# Mutants of a minibinder against a DUF6911 family protein

Target, a DUF6911 family protein from Gammaproteobacteria: MSNSEVCEKAVFELCALDDLSCPPAEVTDNPVWPRVSESLERIYEVGGFVELRVSGGSQGFVKRLYMKAIPGKYRLVILTRSSDPKAELQEWWESGSSKFRGVISIGDDEWDARTVCSDLSVAKVIFKEFFDSGDLSSGLRQMRSQWDPKP

Starting minibinder, 93 residues: GISPSLQRKFDREKRNLAAFEAVFEELKRVGHPKAGKFQQLYDIFRDLYYDIYDEAVSGELSEEESSYYLRFLHLELMSEYFIALRLYYKATA

The site spans several target strands and their neighboring loops. It combines a hydrophobic patch (Y66, L79, L89) with basic residues (R53, K63, R64), the P85–E88 loop, W147, and a stretch around P24 and V27. The binder meets it mainly through helix 3. All structures and outcomes here are computed rather than measured, and real binding may differ.

## 1. R71G + F72L

Binder R71 forms a salt bridge with target E91, hydrogen bonds to Q146 and lies against L89 and W111, while binder F72 touches target L79. The mutant is predicted to bind more weakly than the starting design and is dropped. It cannot be placed reliably on the target. Glycine removes the arginine side chain and may loosen the helix, but either mutation could contribute.

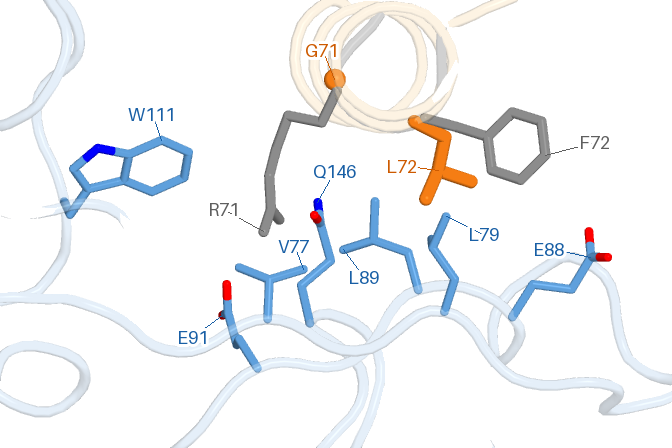
R71G + F72L overlaid on the earlier pose near target L79, E91 and W111, with old side chains gray, new ones orange and target residues blue. Each close-up shows one of several predicted models, with close polar atoms joined by dashes; some don't hold up in repeat predictions, and the text doesn't count them.

## 2. Y68E

Binder Y68 hydrogen bonds to the target backbone at P85 and L89 and nestles among K86, L89, Q146 and W147. Computed binding goes down with glutamate, so the starting design stays. No dependable pose emerges, but a short, charged side chain probably cannot replace the ring's packing.

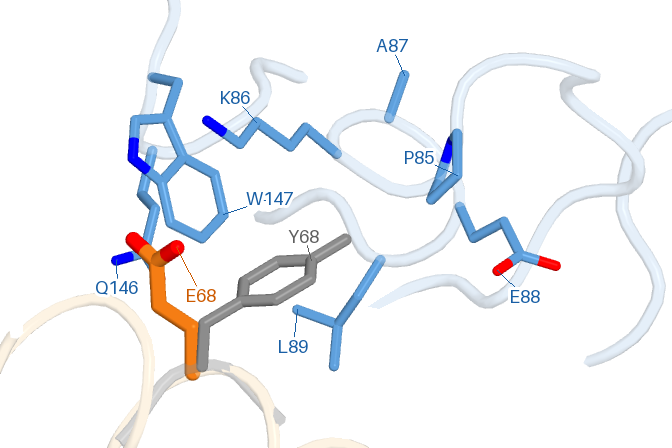
Y68E overlaid on the earlier pose, with target P85, K86, L89 and W147.

## 3. F82N + R86K

Binder F82 covers target C15, L17, A25 and F49, and binder R86 touches target V27 and pairs with D29. This mutant outperforms the start in silico and becomes the best design so far. N82 touches only C15, while lysine preserves the arginine's contacts. Elsewhere, binder Y68 gains a hydrogen bond to the target K86 backbone, and binder E76 a salt bridge with target K63. Smaller side chains may let the helix settle better, though neither mutation is tested alone.

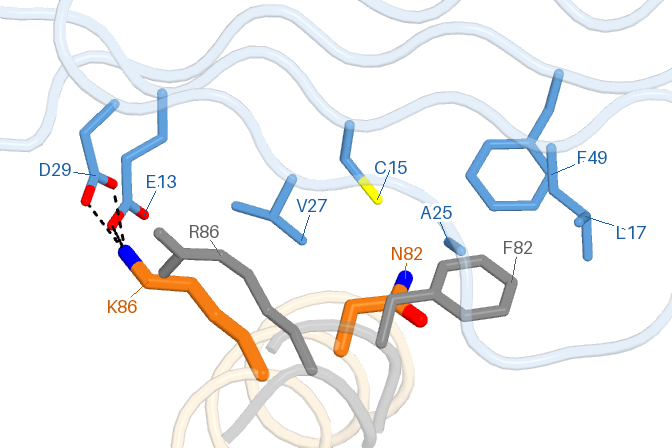
F82N + R86K beside target C15, V27, D29 and F49.

## 4. F72I

In the best design so far, binder F72 touches only target E88. Isoleucine is predicted to bind much more tightly and is carried forward. I72 reaches target L79 and L89 as well as E88, suggesting that a compact, branched side chain fits this hydrophobic patch better than a flat ring.

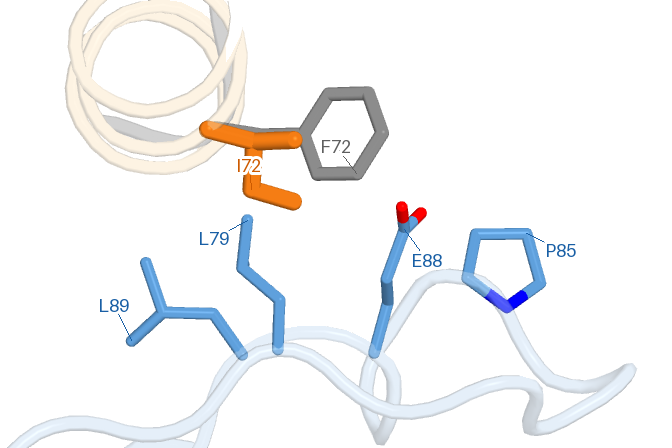
F72I with target L79, E88 and L89.

## 5. E80L + K86R

Binder E80 forms salt bridges with target R53 and R64. Binder K86 pairs with target D29, touches V27 and hydrogen bonds to its backbone. Together the mutations are expected to hurt, and neither is kept. L80 finds no stable partner, and R86 rests on target P24 and V27 without the lysine's polar bonds. Binder E76 also loses target K63. Lost charge pairing is a likely cause, with each mutation's share unknown.

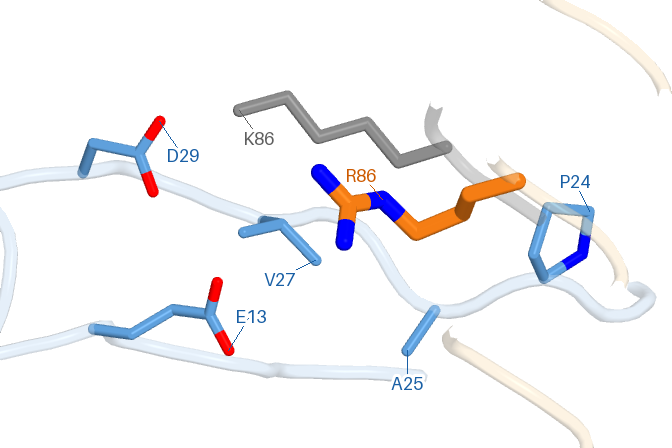
K86R near target P24, V27 and D29.

## 6. K86Y + Y89V

Binder K86 engages target V27 and D29, and binder Y89, near the end of helix 3, lies on target P24. Computed binding goes up, and both mutations are retained. Y86 keeps the V27 packing and backbone hydrogen bond, and V89 still touches P24. The D29 salt bridge disappears, as do salt bridges from binder K9 and R12. A ring may suit V27 better than a flexible lysine, but the contacts do not clearly explain the gain.

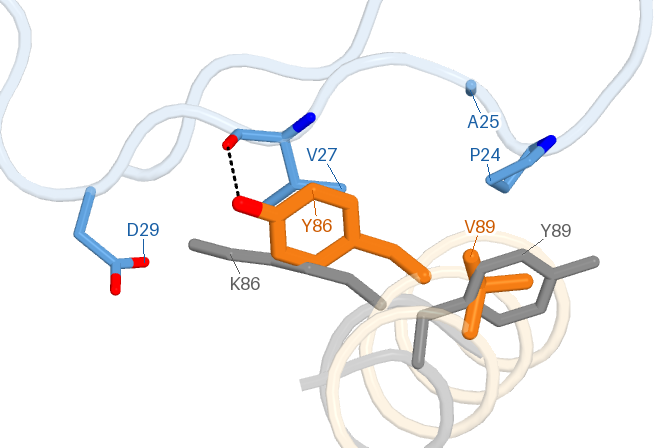
K86Y + Y89V alongside target P24, V27 and D29.

## 7. Y68W

Binder Y68 now hydrogen bonds to the target backbone at P85, K86, E88 and L89, with its ring against Q146 and W147. Tryptophan leaves computed binding about level, so tyrosine stays. W68 keeps the bond to P85 and contacts target L89, S145, Q146 and W147. Its larger ring, which also carries a hydrogen bond donor, may compensate for the lost bonds.

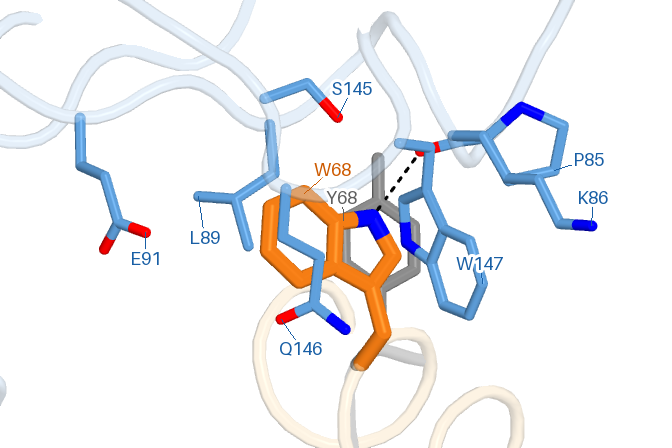
Y68W among target P85, L89, S145 and W147.

## 8. I72R

Binder I72 sits against target L79, E88 and L89. Arginine is computed to be strongly unfavorable and is discarded. The binder adopts a different pose, in which R72 pairs with target D109 and touches W111. The leucine patch probably cannot accommodate a long, charged side chain.

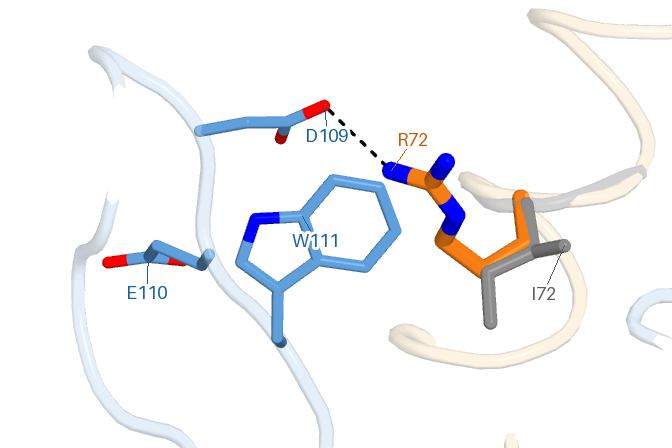
I72R near target D109 and W111, with the old binder overlaid on the new pose.

## 9. E65D + L75Y

Binder E65 pairs with target K86 and touches W147, while binder L75 contacts target Y66 and L79. Predicted binding is essentially unchanged, and the mutant is set aside. D65 keeps W147 but loses the salt bridge. Y75 adds target V77 and L89, and its backbone hydrogen bonds to R64, but binder I72 loses target L79. Gains and losses may cancel.

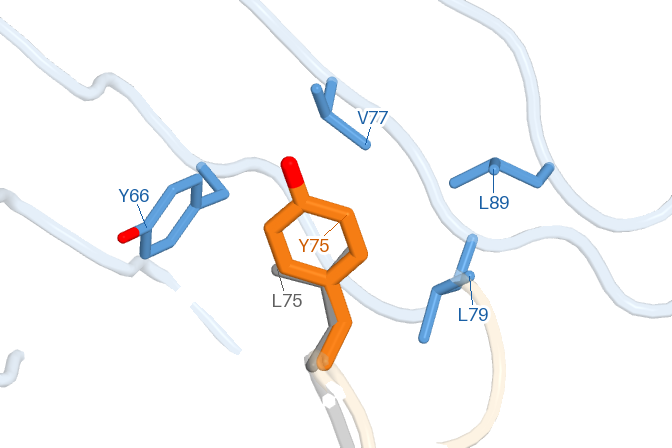
L75Y against target Y66, V77, L79 and L89.

## 10. F24I + E64R

Binder F24, in helix 1, has no lasting target contact, and binder E64 leans on target W147. In silico the mutant roughly matches the best design so far, which stays. I24 remains off the interface, while binder R64 keeps W147 and adds a hydrogen bond to the target Q146 backbone. That bond may offer little over hydrogen bonding to water.

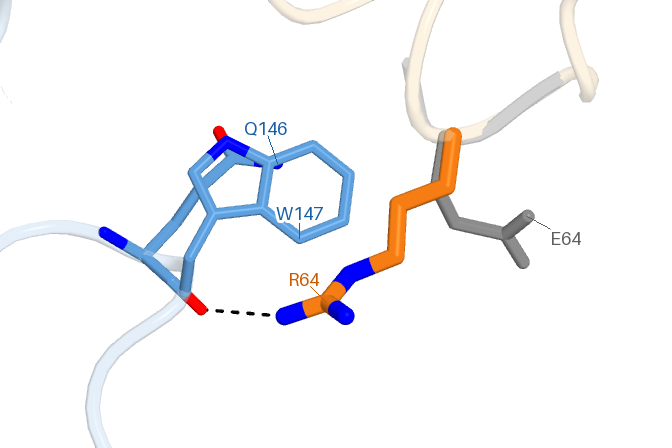
E64R next to target Q146 and W147.

## 11. Y68F + N82F

Binder Y68 hydrogen bonds to the target backbone between P85 and L89, and binder N82 touches target C15 and A25. Computed binding falls sharply, and both mutations are dropped. F68 retains most of the packing but, lacking a hydroxyl, none of those bonds. F82 regains target L17 and F49, while binder L75 loses target L79 and binder S79 loses target R53. Both the missing hydroxyl and the bulk at 82 could unseat the helix.

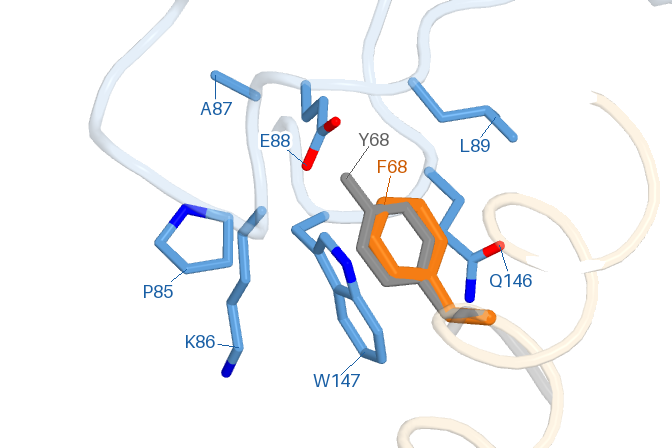
Y68F beside target P85 through L89, Q146 and W147.

## 12. A56S + E60R

Binder A56, in helix 2, and E60, in the following loop, make no persistent contact with the target. The pair is computed to be neutral and is not kept. Neither new residue engages the target, which likely explains the result.

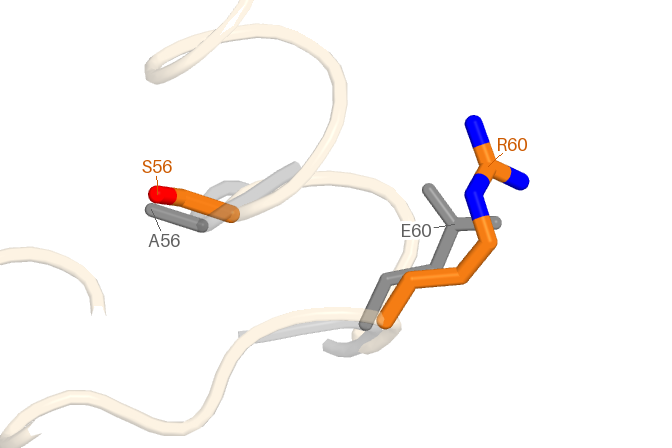
A56S + E60R, with no target residue close enough to draw.

## 13. I52L + V89Y

Binder I52, in helix 2, is off the interface, and binder V89 touches target P24. The mutations are expected neither to help nor to hurt, so the best design so far stands. L52 finds no target partner, and Y89 touches P24 as valine does. This tolerance suggests that K86Y matters more than Y89V in mutant 6.

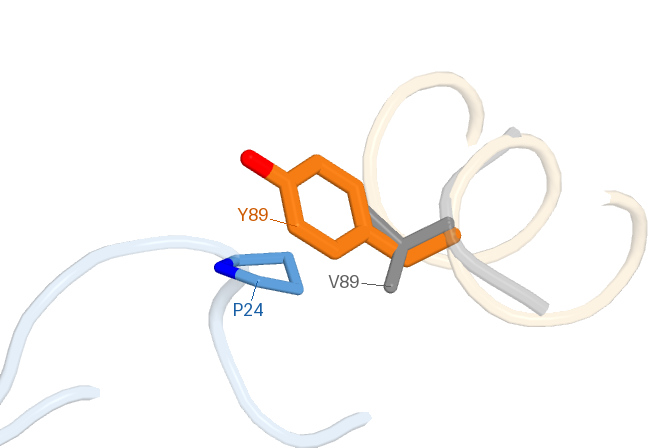
V89Y against target P24.

## 14. Y68M + Y86M

Both binder tyrosines hydrogen bond to the target backbone, Y68 around P85–L89 and Y86 at V27. The mutant underperforms in silico by a wide margin and is rejected. M68 touches target P85, K86 and W147, and M86 touches V27, but neither bonds to the backbone. Losing rings and donors together is a plausible cause, although the positions cannot be separated.

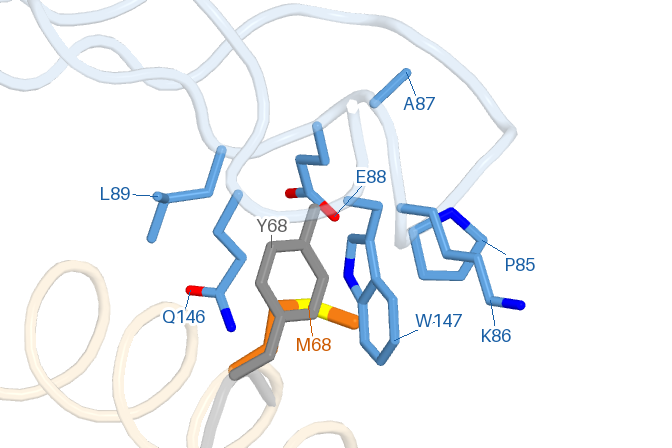
Y68M near target P85, K86, L89 and W147.

## 15. E76L

Binder E76 forms salt bridges with target K63 and R64 and touches L79, but also lies near the like-charged E88. With leucine, predicted binding holds about steady, and glutamate remains. L76 keeps only the L79 contact, and binder E80 loses target R64. Relief from repulsion and a lower cost of shedding water may offset the missing salt bridges.

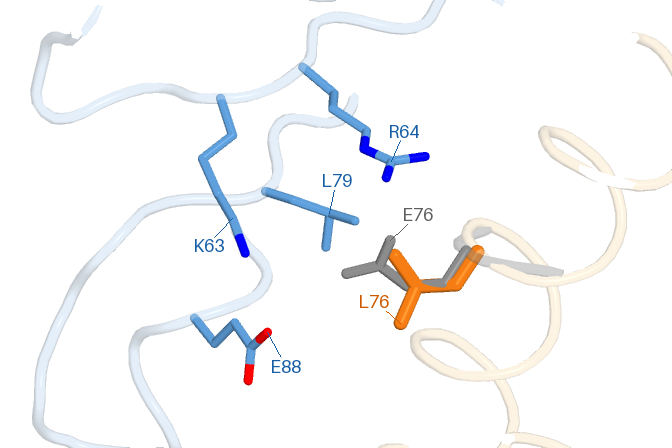
E76L with target K63, R64, L79 and E88.

## 16. E76K + Y86F

Binder E76 pairs with target K63 and R64, while binder Y86 rests on target V27 and bonds to its backbone. The mutant is predicted to bind far more weakly and is not adopted. Its placement is too uncertain to assign contacts. Lysine would face positive charges and phenylalanine lacks the hydroxyl, so either or both may be responsible.

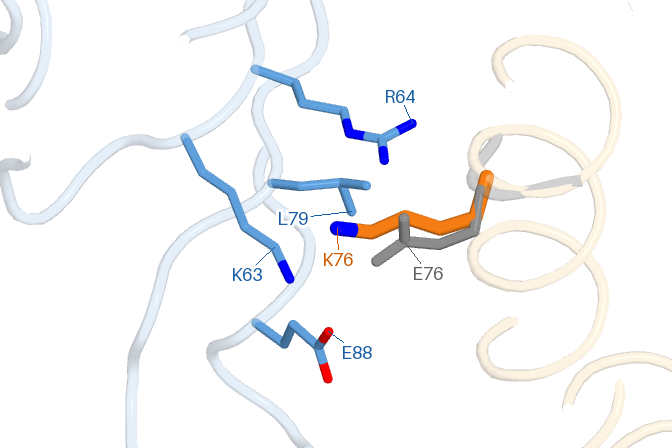
E76K overlaid on the earlier pose, near target K63, R64, L79 and E88.

## The best design and what the target favors

Mutant 6 is the best overall. It carries F72I + F82N + R86Y + Y89V relative to the start and is predicted to bind much more tightly, with a confidently modelled interface.

Final sequence: GISPSLQRKFDREKRNLAAFEAVFEELKRVGHPKAGKFQQLYDIFRDLYYDIYDEAVSGELSEEESSYYLRILHLELMSEYNIALYLYVKATA

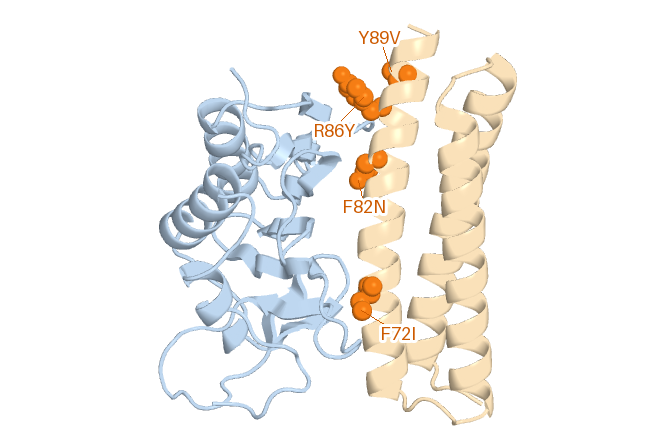
The final complex, with the target pale blue, the binder pale orange and side chains that differ from the start as orange spheres.

The predictions favor a helix that combines hydrophobic packing with hydrogen bonds to the target backbone. Binder position 68 does best with an aromatic donor, tyrosine or tryptophan, between the target's P85 loop and W147. At binder position 72, isoleucine against target L79 and L89 gives the clearest single gain. Paired mutations point, less firmly, to a small residue such as asparagine at 82 and to tyrosine at 86, beside target V27.

Binder R71 pairs with target E91, and binder S79 and E80 engage target R53 and R64, though none is tested alone. Binder position 76 accepts glutamate or leucine, 75 leucine or tyrosine, and 89 valine or tyrosine. The mutations tried at 64, 65 and away from the interface appear to matter little.

The predictions disfavor glutamate at binder position 68 and arginine at 72. On the evidence of double mutants, they also argue against removing the donors at 68 and 86, stripping the charges from 71 or 80, and placing a positive charge at 76, opposite target K63 and R64.